# Changing a minibinder against a DUF4232 protein

A phenylalanine on a helix, with an aspartate one turn away, marks this site on a DUF4232 domain-containing protein from Streptomycetaceae. All structures and binding effects here are computed, not measured.

Target: MKASETSGTTGGNSGTSDSNTNNTGAKTAIAGCAEDALAVSATKEPPDSKEARHLLITVQNVGNVKCNLYRYPHIRLGADAQTTVPVIEDSDPDPGKPVTIAPGEEAYAALLVSGGARDEYEAKSITLRLQGPKVGSDDSGPIDVTMPVKTLYADDGQLVTYWTTASGFALDFIMSK

Starting binder: SEEVFRAFFAHLRAYGMNDLTPSQFKIAFKRFLKRRFPGNEREVRRLLRLWKLVFRRWRRELQ

Co-folded model of the target and the binder:
């Protein structure tokens, strides 16, 4: 039956011509990034430092549509963390606007693991959740970020920046600390 | 002043900040000035007013 049943390769004619349901009247708000559409990493800055105190969080859109990142990542350092890492309020490069990333594009947040305060604790995980478009809306499910070292030594001086398109801009907020 | 702008550009190069938007650039410049002139709000304001000129000069240097 179905000689051109190869719907897996060409939409049956036709074909690849799904061009188009041009839904111009419904166009549209860009959705928030889904956790499964992102590749997420944490890397030391500088890369050869012995201390993993300054981290760059990188997300890459590995999906097929552009999507928004809102405000800053909700990060917990360690499985027993009771609060998310506080934000550096003046690190927002463009208040009120999300960071939009197209497929293949990256965005960044800088993460200070400790401020040098007392009461260090060991953190063996980095958990990241994406915020929704409205303040107070539910976060995404958790993303377990691969640890750049076996153990982070965190304290209550921990801080994170807003999402941004320039990694050096984010890092500038933490490298002096 | 030329010395300050040169120092700021060195800072931008050190952090790889070659592709800042205008708003990111202004914020980075303000932060740099506050660090360089702590407690001298008048000097920070004076130099910050030049940020668009400094941004255009930075963009030219990247070419």

The binder has three helices and 63 residues. Numbers above 63 always denote target residues, and every change is to the binder. Each mutant is built on the running best and compared with it.

## Q24I

Can isoleucine replace Q24, which lies on helix 2 against the target's P93 and F169 and hydrogen-bonds to T164 and T165?

The change is predicted to be damaging. No reliable pose emerges, perhaps because isoleucine has no polar tip to offer the threonines.

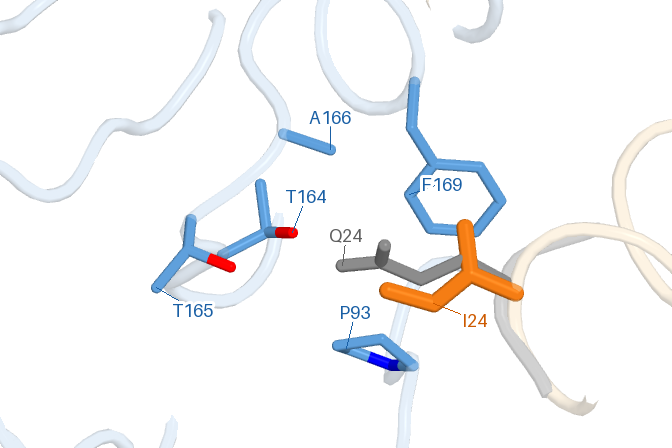
Q24I near target P93, T164, T165 and F169, with the old side chain gray, the new one orange and the target blue. Throughout, dashed lines are the polar contacts of just the one model drawn; only those that persist from model to model count as bonds in the text.

## Y15R/L20E/Q24M/R31H

Y15, on helix 1, rests on L171, D172 and M175, while loop residue L20 grazes A166 and F169. R31, on helix 2, touches F173 and bonds to D172's side chain and backbone. What if all three change along with Q24?

By the model, this mutant is far less likely to bind. Its placement is uncertain, and no one change can be blamed.

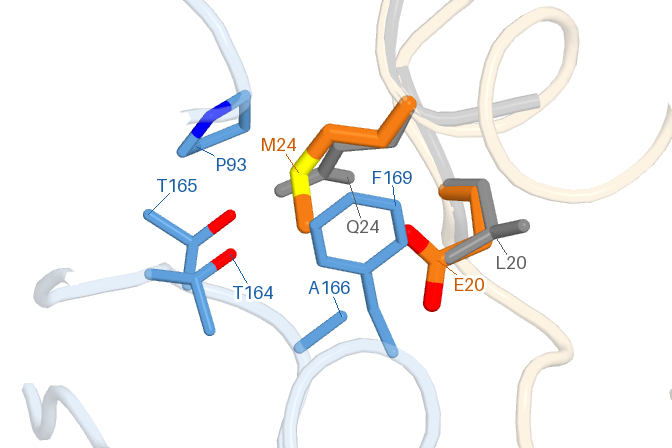
Q24M and L20E, overlaid on the earlier pose, near target P93, T164 and F169.

## H11Y/Q24E

How do tyrosine and glutamate fare in place of H11, which hydrogen-bonds to D172 from helix 1, and Q24, the threonines' partner?

The pair is predicted to be tolerated, without displacing the running best. Y11 still bonds to D172, and E24 keeps P93, F169 and T164, although Y15 loses D172 and M175. Glutamate's glutamine-like length and polar end probably suit this spot.

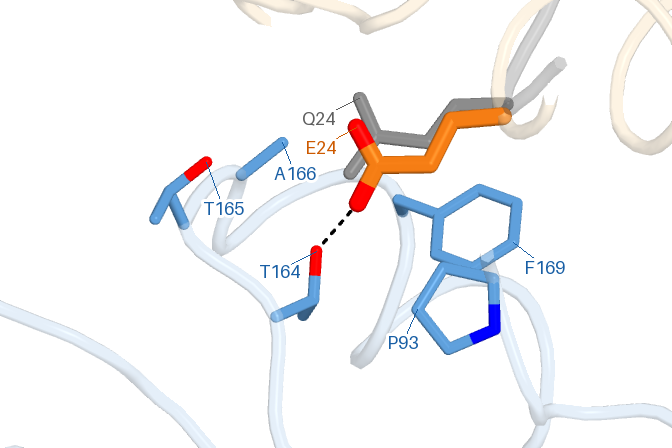
Q24E beside target P93, T164 and F169.

## F55R

What does arginine do in place of F55, a helix 3 residue with no lasting target contact?

It is computed to be favorable, and F55R joins the running best. R55 also makes no steady contact. Elsewhere Y15 gains G168 and R31 loses its salt bridge to D172, shifts that do not readily explain the gain.

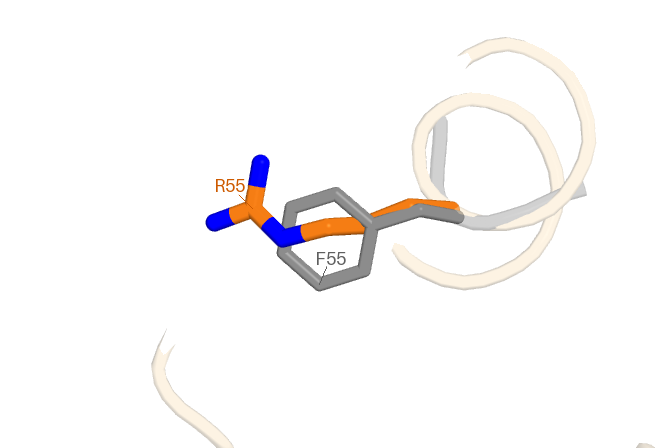
F55R, with no target residue close enough to draw.

## M17T/Q24Y

Loop residue M17 lies against G168, F169 and D172, and Q24 also touches F169. What follows when they become threonine and tyrosine?

The changes are predicted to destabilize the complex severely, and no convincing pose remains. Threonine may be too short, or tyrosine too bulky.

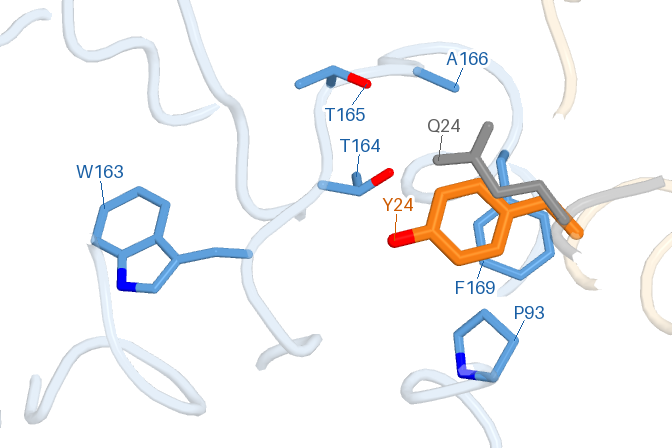
Q24Y near target P93, W163, T164 and F169.

## Y15S/S23Y

Y15 now covers G168, L171, D172 and M175, while S23, on helix 2, hydrogen-bonds to the backbone of P93. Can they trade residue types?

The swap is computed to be highly unfavorable. The model cannot place the binder with confidence. Serine may leave L171 uncovered, and tyrosine may crowd P93.

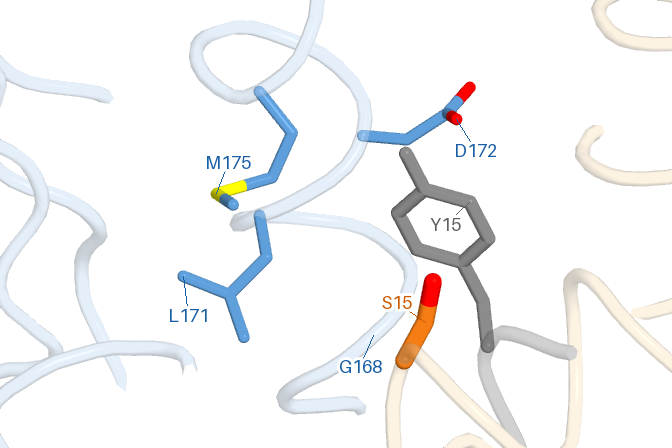
Y15S facing target G168, L171, D172 and M175.

## Q24G

What happens when glycine replaces Q24, the link between P93, F169 and the threonines?

Binding becomes much less likely, by the model, which finds no dependable pose. This single change removes both packing and hydrogen bonding, and glycine may also loosen helix 2.

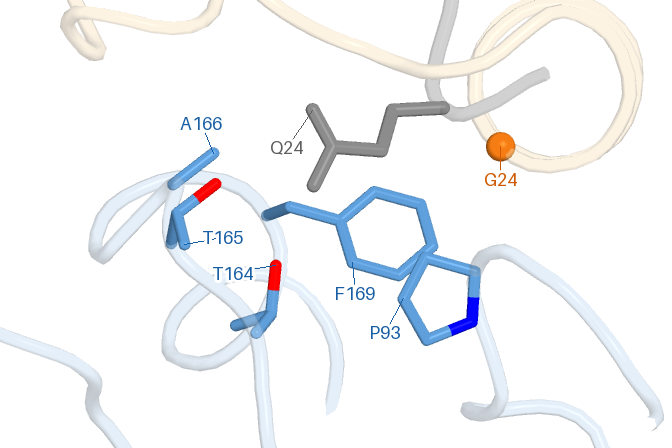
Q24G near target P93, T164, T165 and F169.

## H11M/R35Y

H11 hydrogen-bonds to D172, and R35, on helix 2, forms a salt bridge with it. How do methionine and tyrosine serve instead?

They are predicted to be very damaging. The pose is left unresolved, plausibly because the aspartate loses two polar partners at once.

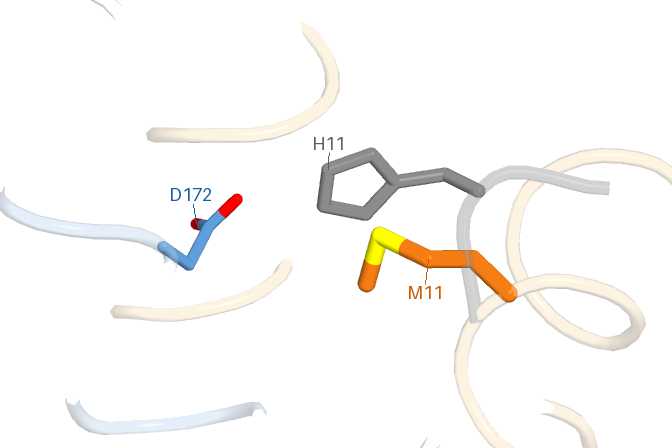
H11M beside target D172.

## Q24N/I27F

Q24 and I27, a turn apart on helix 2, both press on P93 and F169. What comes of a shorter amide and a larger hydrophobe?

The model makes this mutant far less likely to bind and offers no trustworthy pose. Asparagine might fall short of T164, or the new ring might not fit.

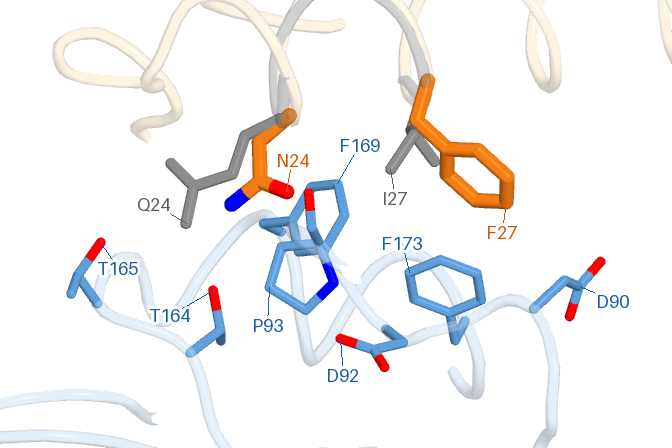
I27F and Q24N, overlaid on the earlier pose, near target P93, T164, F169 and F173.

## H11E/Y15M/L20E/R31Q

H11 and R31 bond to D172, Y15 covers L171 and its neighbors, and L20 brushes F169. What is the effect of changing all four?

The set is computed to be strongly unfavorable, with no settled pose. Adding two acids and removing an arginine near an acidic site may cause repulsion, though the changes cannot be separated.

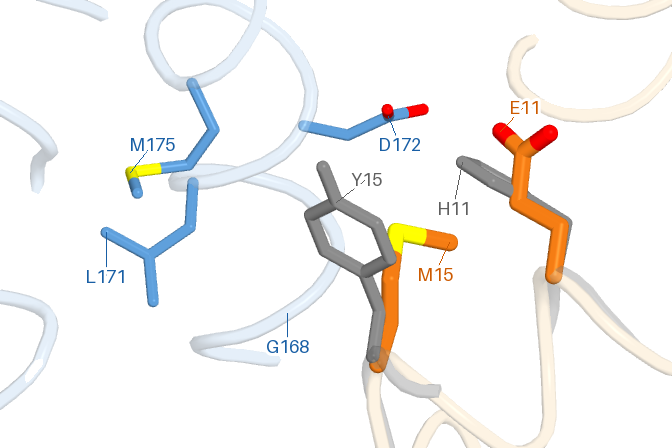
Y15M and H11E, overlaid on the earlier pose, near target L171, D172 and M175.

## L12M/Y15M

On helix 1, L12 has no steady target contact, whereas Y15 touches G168, L171, D172 and M175. What if both become methionine?

The pair is predicted to be advantageous and enters the running best. M12 makes no steady contact, and M15 touches only L171 and D172. A flexible hydrophobe may fit well there, but the credit could belong to either change. Y15M alone seems unlikely to explain the previous mutant's result.

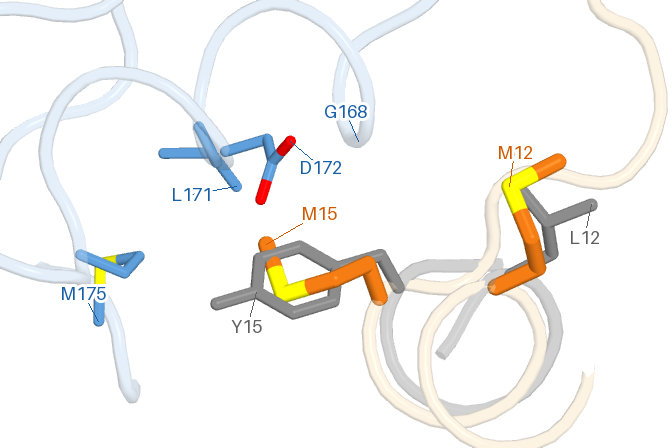
Y15M and L12M, with target G168, L171, D172 and M175.

## F29M/R36E

Do F29 and R36 matter, given that neither helix 2 residue holds a target contact?

Changing them is predicted to destabilize the complex. The new residues make no steady contact either, and M15 gains M175, so the contacts leave the loss unexplained.

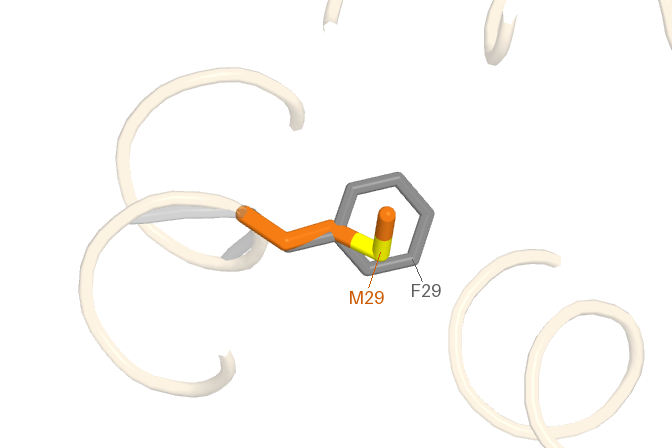
F29M, with no target residue close enough to draw.

## H11N/M15Q/R31K/R35F

In the running best, H11 bonds to D172, M15 rests on L171 and D172, and R35 only grazes D172. R31 touches F173 and again forms its salt bridge. How does replacing these four turn out?

It is computed to be very unfavorable, and no clear pose is found. Every change borders D172, so disturbing its surroundings is a likely cause.

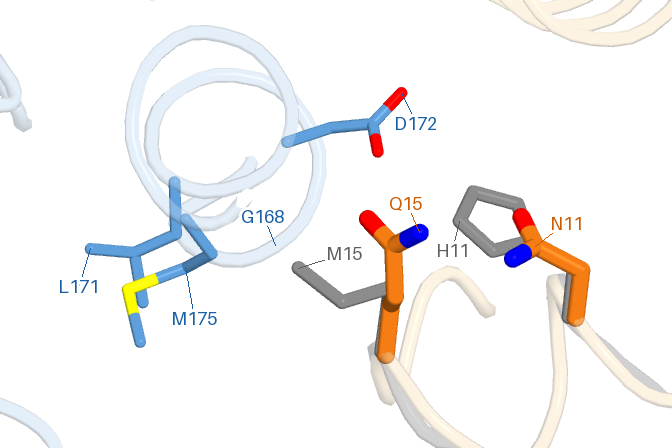
M15Q and H11N, overlaid on the earlier pose, near target L171, D172 and M175.

## K26R

What about arginine for K26, which sits on helix 2 without a steady target partner?

The change is predicted to be tolerated, and the running best stands. R26 keeps the charge and likewise finds no partner.

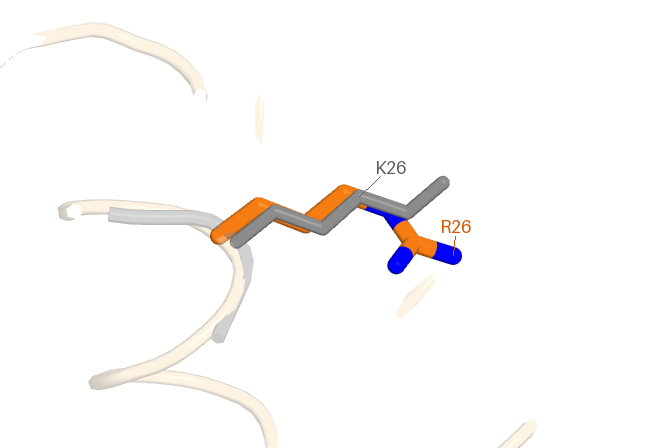
K26R, with no target residue close enough to draw.

## K26R/R36E

And if K26R comes with a charge reversal at R36, also out of steady contact?

The pair is computed to be neutral and is not kept. Neither residue engages the target, though S23 loses its bond to P93. This hints that F29M drove the loss in F29M/R36E, perhaps through the binder's own packing.

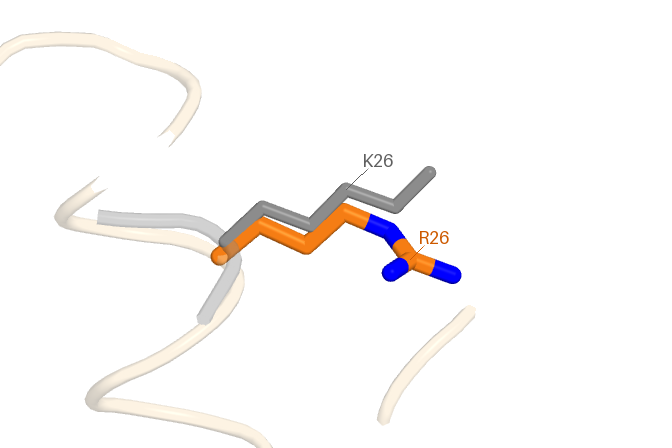
K26R in the double mutant, with no target residue close enough to draw.

## H11R/L20A/S23E/R31F

H11 and R31 engage D172, R31 also meets F173, L20 skims A166 and F169, and S23 bonds to P93. Where do these four changes lead?

They are predicted to be severely damaging. The binder takes a different pose, with R11 salt-bridged to E106, F31 against G104 and E106, and A20 and E23 free of steady contacts. Together the changes probably spoil the original fit.

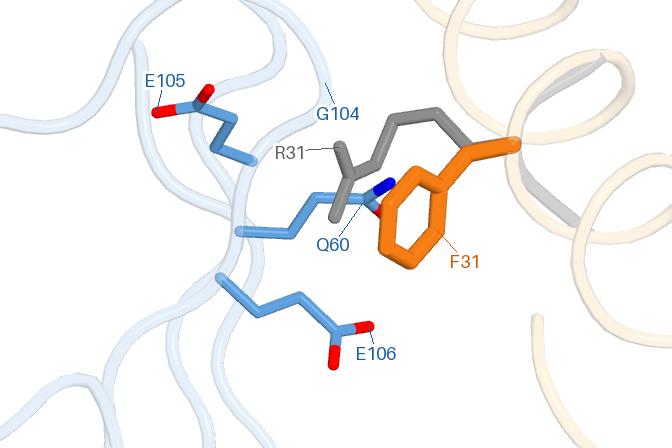
R31F near target Q60, G104, E105 and E106, with the old binder overlaid on the new pose.

## R31M/L48N/L53R/R57E

R31 pairs with D172 and touches F173, while L48, L53 and R57 on helix 3 have no steady contacts. What results from methionine at 31 and three polar changes there?

The set is predicted to stabilize the complex and becomes the running best. M31 lies against D172 and F173, while the helix 3 residues still make no steady contact. L20 settles on F169, S23 on P93 and I27 on F173, as the hydrogen bonds from S23 to P93 and Q24 to T165 disappear. Better nonpolar packing may outweigh the lost polar bonds, but R31M is never tested alone.

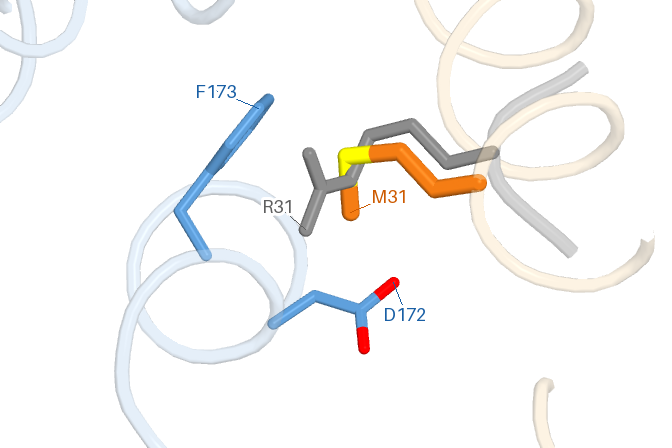
R31M against target D172 and F173.

## What the target wants

The best design carries L12M/Y15M/R31M/L48N/L53R/F55R/R57E. By the model, it is far more likely to bind than the starting binder, and its interface is predicted with confidence.

Final binder: SEEVFRAFFAHMRAMGMNDLTPSQFKIAFKMFLKRRFPGNEREVRRLNRLWKRVRREWRRELQ

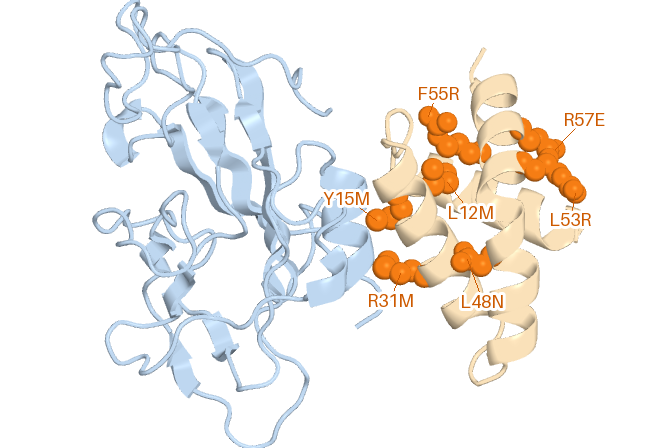
The final complex, with the target pale blue, the binder pale orange and the changed side chains as orange spheres.

The predictions favor nonpolar cover for the target's P93, F169, L171 and F173, supplied by the binder's M15, M17, L20, I27 and M31, with a small S23 against P93. Position 24 appears to need a glutamine-length polar side chain that reaches T164. D172 seems best served by a hydrogen-bonding ring at 11 and arginine at 35, although neither position is changed alone. The salt bridge from 31 looks dispensable, and the favored designs replace hydrophobes on helix 3 with polar residues.

The predictions argue against glycine or isoleucine at 24 and, less directly, against bulky rings at 23 and 27, replacing F29, or removing several of D172's partners together.